Nanobody replacements against a lipoate protein ligase C-terminal domain-containing protein

The target is a lipoate protein ligase C-terminal domain-containing protein from Lactobacillales, and the sequence may cover just one domain.

Target: QRQMCIRDRYTIERNVRYPAGKISTFANVENSIIKNLKIYGDFFGIKDVQDIENLLIGCKYEYRDVFERLKTIDTTQYFSRMTVEEVAKAIVS

Starting nanobody: QVQLQESGGGSVQAGGSLKLSCAASGRSIRDADLGWFRQAPGQDREFVATIDWDGGTEYADSVKGRFTISRDNAKNTGYLQMNSLKPEDTAVYYCAALYPAPYYGRRGELYWGQGTQVTVSS

This is the structural model for those sequences.
Amino acid sequence: QRQMCIRDRYTIERNVRYPAGKISTFANVENSIIKNLKIYGDFFGIKDVQDIENLLIGCKYEYRDVFERLKTIDTTQYFSRMTVEEVAKAIVS
Amino acid sequence: QVQLQESGGGSVQAGGSLKLSCAASGRSIRDADLGWFRQAPGQDREFVATIDWDGGTEYADSVKGRFTISRDNAKNTGYLQMNSLKPEDTAVYYCAALYPAPYYGRRGELYWGQGTQVTVSS
């Protein structure tokens, strides 16, 4: 991660490019918890990514926790041709 | 503003063929990736095919070998050739155009057409 921080509050920007499109995410993290999330990028999707942003507020900023939360919905409605693993990695390493 | 208008839908017997067109106006599609999606009654809209700006294609498994997506940038139009049609292909088909953002941290522009009905009878 490019913006590692040792404080209990920080912002992480991640930018990833997949064959299906680019994703940029901005996570505000406090005490290891996602307090806010914004998702940008180029992807075919039917539903608004705000649903994903809201779903992940309150989730631990760790891959397994984000992955498990994402599995509770059909992420292909937001990111066509991307796997849940790819979406999770775009949010947290 | 980009507008997409699908045409070429209709009714056909199983085994038949249809060719859908997606005419774009307002902006050239040469900078866009194009996609076709479909929605059967009571179902979520699902991916069918994409063609990127340089001609790379991808298909849903359910249509591989039967459908061909193409584009004609000079006519500002995308196409979906549908062969060996089956009753389960019955749906409203939507064209989509995705114009990528120039930088990370920006949202690409996604436009949808109004849809065209395809009905395949057994």

The target site comprises the loop from Gly41 to Ile46, loop residues Ser80 and Arg81, strand residues Glu13, Asn15, Arg17, Ser24, Phe26 and Tyr40, and helical Val49 and Gln77. Numbering is sequential along each chain rather than by an antibody scheme, and replacements are always in the binder. All structures and binding effects here are computed, and none is measured.

1. T50E+L98T is made on the starting design, the first baseline. Thr50 in CDR2 rests against target Phe44, and Leu98 in CDR3 against target Asp42, Phe43 and Phe44. Predicted affinity falls sharply. No reliable complex emerges, possibly because polar side chains make a poor cover for aromatic rings.

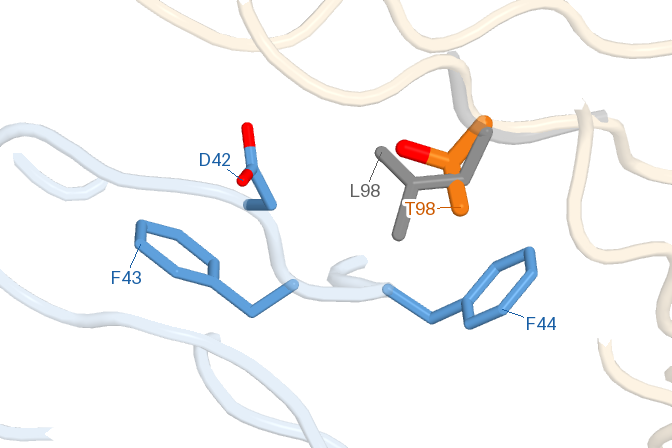
L98T overlaid on the baseline pose near target Asp42, Phe43 and Phe44, with the old side chain gray, the new one orange and target residues blue. Each close-up shows one of several predicted models, with close polar atoms joined by dashes; some don't hold up in repeat predictions, and the text doesn't count them.

2. G105A+L110K alters CDR3, where the Gly105 backbone hydrogen-bonds to target Ser24 and Leu110 lies against target Phe44. The candidate is predicted to bind far worse. Its placement is uncertain, though a charge beside that ring may be costly.

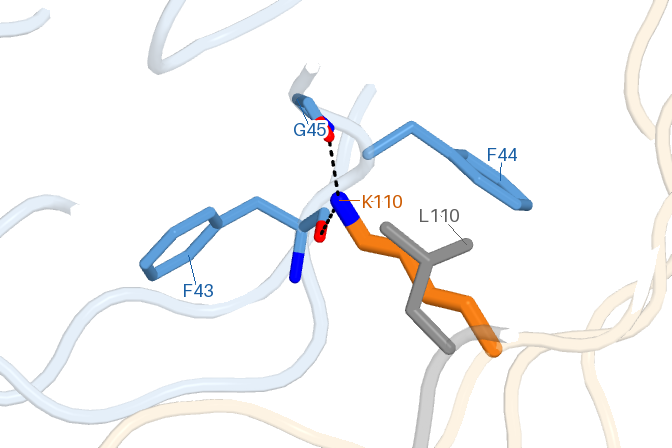
L110K beside target Phe43, Phe44 and Gly45.

3. G35E+Y103W replaces CDR1 Gly35, which grazes target Phe44, and CDR3 Tyr103, which grazes target Lys22. The result is a large predicted loss. There is no dependable pose to explain it, but glutamate may fit poorly near the phenylalanine.

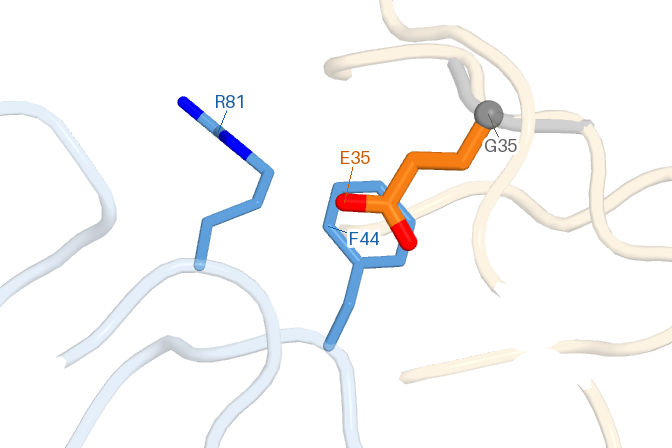
G35E overlaid on the baseline pose near target Phe44 and Arg81.

4. L34R+L110I changes two neighbours of target Phe44: CDR1 Leu34 brushes it and Leu110 packs against it. The pair is predicted to impair binding. Arg34 and Ile110 make much the same contacts, which leaves the loss unexplained.

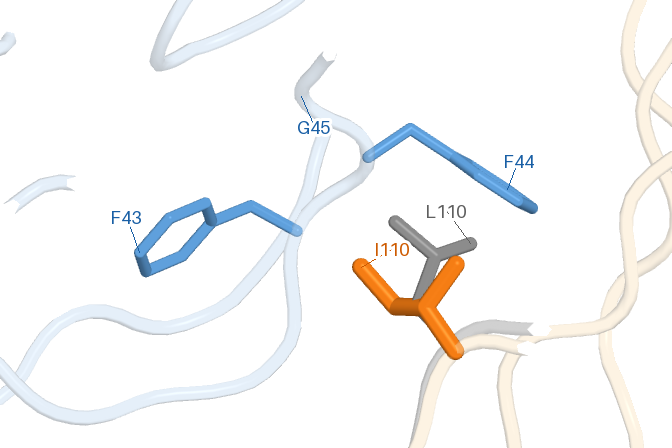
L110I beside target Phe43, Phe44 and Gly45.

5. G35F+L98Y puts aromatic rings at Gly35, in slight contact with target Phe44, and Leu98, which covers target Asp42 through Phe44. Predicted affinity drops steeply. The binder has no convincing placement, perhaps because the rings crowd the target loop.

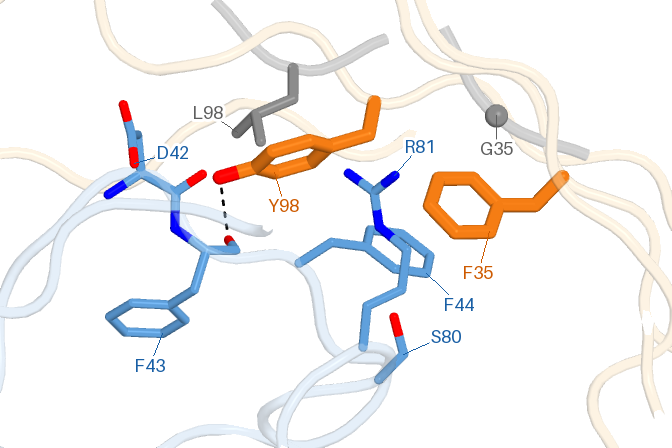
L98Y and G35F with target Asp42, Phe43, Phe44, Ser80 and Arg81.

6. A96M+P100R enlarges two CDR3 residues: Ala96 sits against target Phe44, and Pro100 just reaches target Asp42. This is predicted to be strongly deleterious. No clear pose results; methionine may be too large, or losing proline may loosen CDR3.

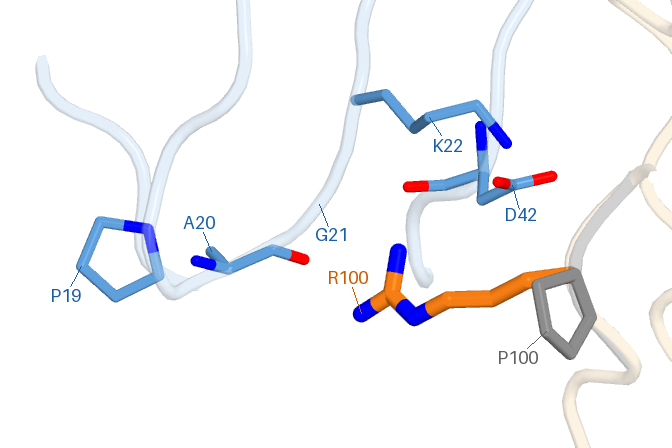
P100R overlaid on the baseline pose near target Pro19, Lys22 and Asp42.

7. L98W+G105W introduces tryptophan at Leu98, over target Asp42 through Phe44, and at Gly105, whose backbone bonds to target Ser24. A large predicted loss follows. The geometry is unresolved, although an indole could overfill the space that Leu98 occupies.

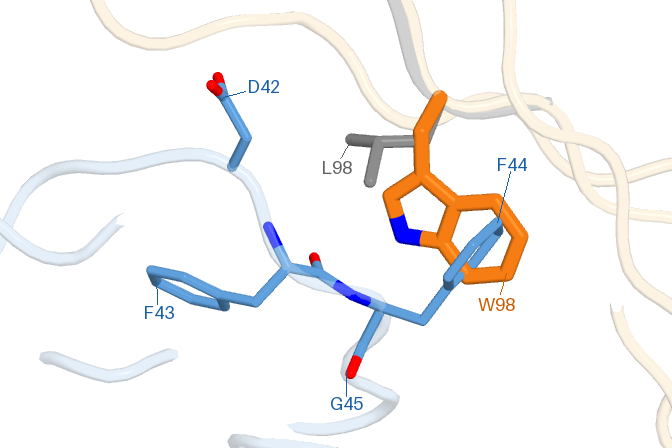
L98W overlaid on the baseline pose near target Asp42 through Gly45.

8. L98W+A101H combines the same change over the target loop with one at CDR3 Ala101, whose backbone hydrogen-bonds to target Lys22 and Asp42. It is predicted to bind far worse, again without a trustworthy pose. Suspicion falls on losing Leu98, but no candidate changes it alone.

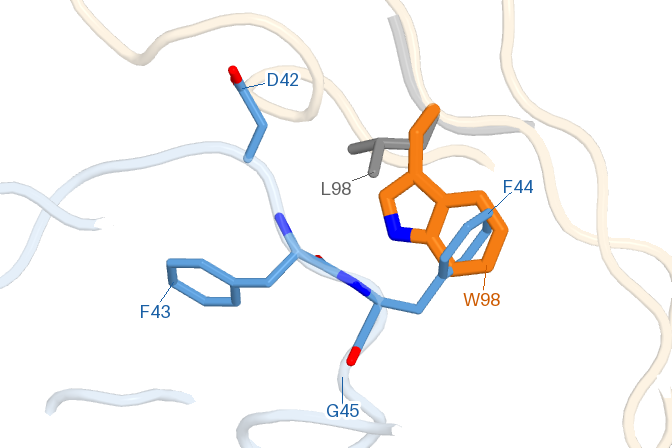
L98W on the baseline pose, with target Asp42, Phe43, Phe44 and Gly45.

9. A101I+G105F adds hydrophobic bulk where the binder's backbone makes the contacts, from Ala101 to target Lys22 and Asp42 and from Gly105 to target Ser24. Predicted affinity falls a long way. No pose is well defined, and the new side chains may distort CDR3.

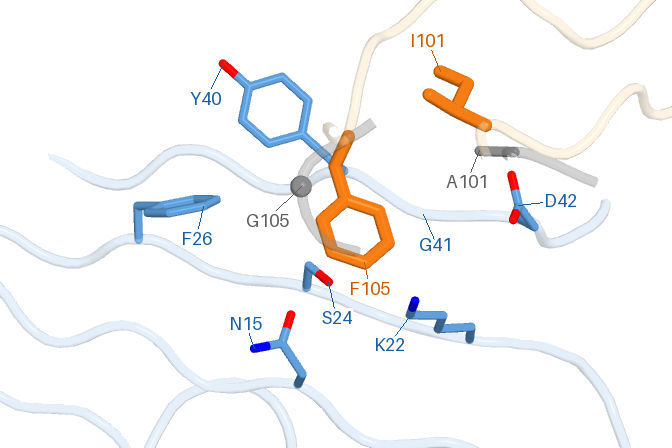
G105F and A101I with target Lys22, Ser24, Phe26, Tyr40 and Asp42.

10. R106L+L110Q replaces CDR3 Arg106, paired backbone to backbone with target Gly41, and Leu110, against target Phe44. The candidate is predicted to bind better and becomes the baseline. Leu106 retains the backbone bond, while Gln110 still meets Phe44 and adds a hydrogen bond to the target Gly45 backbone. A neutral amide plausibly suits a spot offering both a ring and a free backbone group. Elsewhere, binder Arg45 gains a backbone hydrogen bond to target Gln77, and binder Glu58 loses its salt bridge to target Arg81.

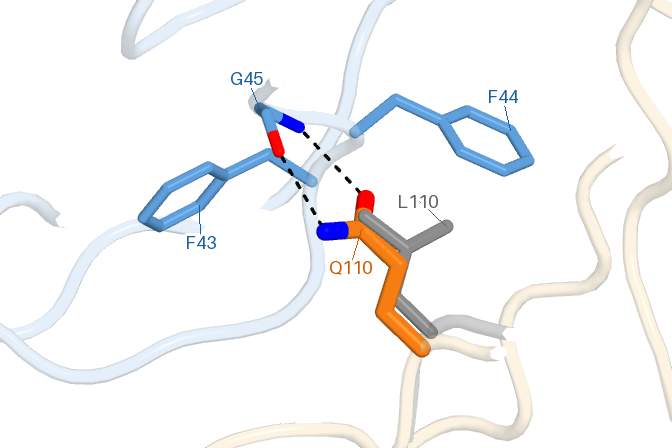
L110Q beside target Phe43, Phe44 and Gly45.

11. E58D+G105N shortens CDR2 Glu58, which leans on target Arg81, and adds a side chain to Gly105, the backbone partner of target Ser24. Predicted affinity rises, and both replacements join the baseline. Asp58 restores the salt bridge to Arg81 and Asn105 settles against target Phe26; either could account for the gain. Binder Arg107 also forms a salt bridge with target Asp48, while binder Tyr104 leaves target Lys22.

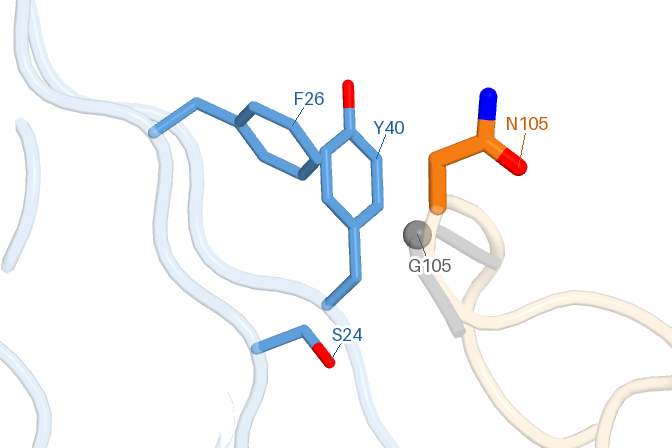
G105N with target Ser24, Phe26 and Tyr40.

12. Y104R+G108V alters CDR3. Tyr104 contacts target Glu13 and Phe26 and bonds through its backbone to target Ser24, while the Gly108 backbone bonds to target Gly41 and Asp42. The pair is predicted to impair binding severely. Arg104 forms a salt bridge with Glu13, but Val108 only presses against its former hydrogen-bond partners, and binder Leu106 loses its bond to target Gly41. Valine probably disrupts the close backbone pairing that glycine permits.

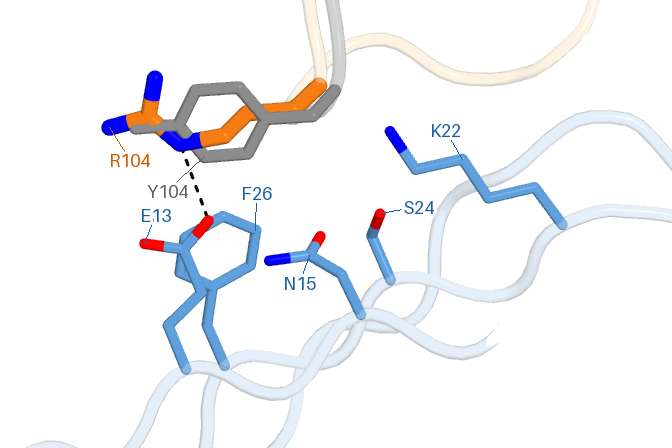
Y104R with target Glu13, Asn15, Ser24 and Phe26.

13. D33Y+L106R changes CDR1 Asp33, against target Phe44, and reverts Leu106, backbone-bonded to target Gly41. This is predicted to be beneficial and becomes the baseline. Arg106 keeps that bond, and Tyr33 meets Phe44, where a ring is likely a better partner than a carboxylate. Binder Arg107 trades target Ile39 and Asp48 for packing and a hydrogen bond at target Phe43. Target Arg81 loses its packing with binder Asp58 but gains a hydrogen bond to the binder Tyr59 backbone.

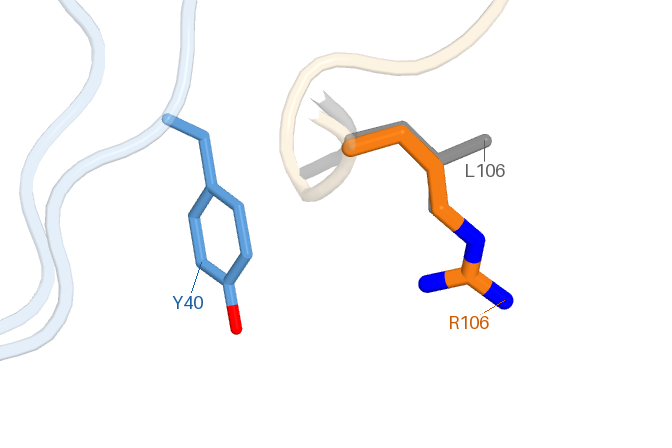
L106R beside target Tyr40.

14. Y104R+R107G replaces Tyr104, now only skimming the target strands, and CDR3 Arg107, which lies on target Phe43 and bonds to its backbone. The predicted loss is large. Arg104 again pairs with target Glu13, but Gly107 makes little contact and binder Arg106 loses its bond to target Gly41. Removing Arg107 may unsettle this stretch more than a salt bridge can offset.

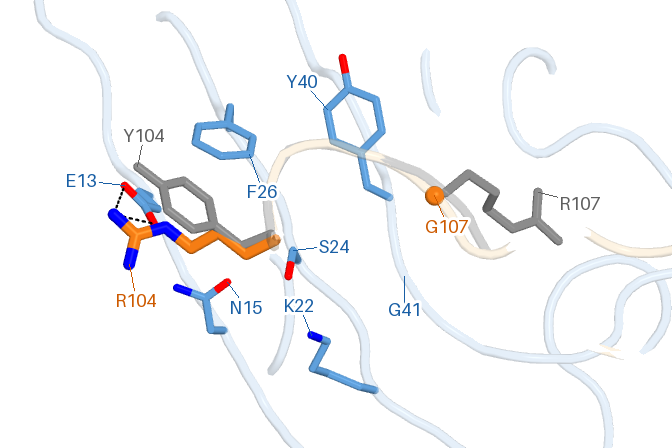
Y104R and R107G with target Glu13, Asn15, Ser24, Tyr40 and Gly41.

15. N105L+Q110Y exchanges two amides: Asn105 on target Phe26, and Gln110 on target Phe44 and the Gly45 backbone. The candidate is predicted to bind much worse. No credible pose remains; one possibility is that tyrosine cannot reproduce glutamine's fit and hydrogen bond.

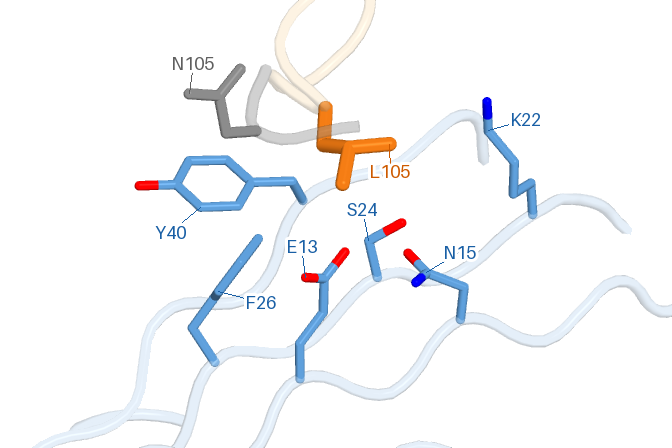
N105L with target Ser24, Phe26 and Tyr40.

16. Y33I+D58E changes Tyr33, against target Phe44, and Asp58, salt-bridged to target Arg81. Predicted affinity falls. Ile33 still meets Phe44, but Glu58 touches Arg81 without a salt bridge, and binder Arg45, Tyr59 and Arg107 each lose a hydrogen bond. The shorter acid may place its charge better in this baseline, though losing the tyrosine ring could also matter.

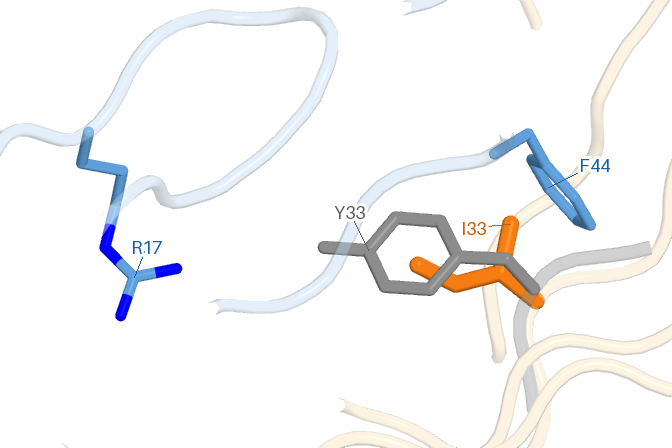
Y33I with target Arg17 and Phe44.

17. D58Y+G108R replaces Asp58, the charge partner of target Arg81, and Gly108, backbone-bonded to target Gly41 and Asp42. The combination is predicted to be highly deleterious. Tyr58 contacts Arg81 without pairing charges, and Arg108 engages target Phe43 instead. Binder Tyr59 and Arg106 lose their backbone bonds, while binder Arg107 shifts toward target Ile39, Glu53 and the like-charged Lys38. Both the missing salt bridge and the broken backbone pairing are plausible causes.

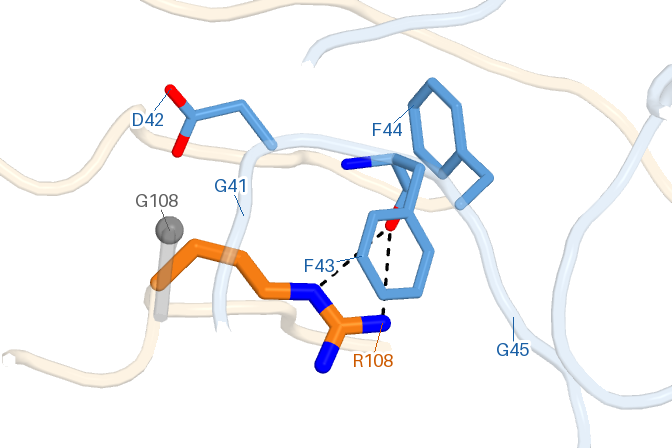
G108R with target Gly41 through Gly45.

The best design is candidate 13, which carries D33Y+E58D+G105N+L110Q relative to the start. It is predicted to bind far better than the starting nanobody, and its interface is modelled with confidence.

Final sequence: QVQLQESGGGSVQAGGSLKLSCAASGRSIRDAYLGWFRQAPGQDREFVATIDWDGGTDYADSVKGRFTISRDNAKNTGYLQMNSLKPEDTAVYYCAALYPAPYYNRRGEQYWGQGTQVTVSS

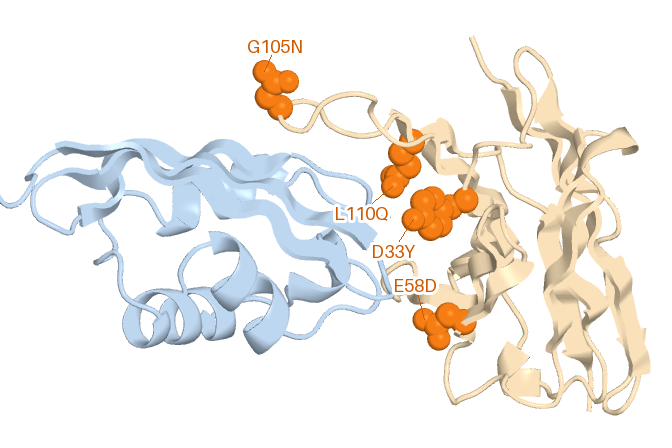
The final complex, with the target pale blue, the binder pale orange and side chains that differ from the start as orange spheres.

The predictions favor a snug, uncharged surround for target Phe44, supplied by binder Tyr33, Phe37, Thr50, Ala96, Leu98 and Gln110, whose amide also reaches the target Gly45 backbone. Binder Phe37, Arg45 and Trp112 cover target Ile46. In CDR3, they favor backbone pairing of positions 106 and 108 with target Gly41, with glycine at 108 and either arginine or leucine at 106. They also favor binder Arg107 against target Phe43, a compact amide at 105 beside target Phe26, and aspartate at 58 facing target Arg81.

The predictions argue against added bulk or charge at binder positions 35, 50, 96 and 101, replacing Leu98 or Gly108, large hydrophobic residues at 105, and trading backbone hydrogen bonds for a peripheral salt bridge. Because every candidate carries two replacements, each single-position preference remains an inference.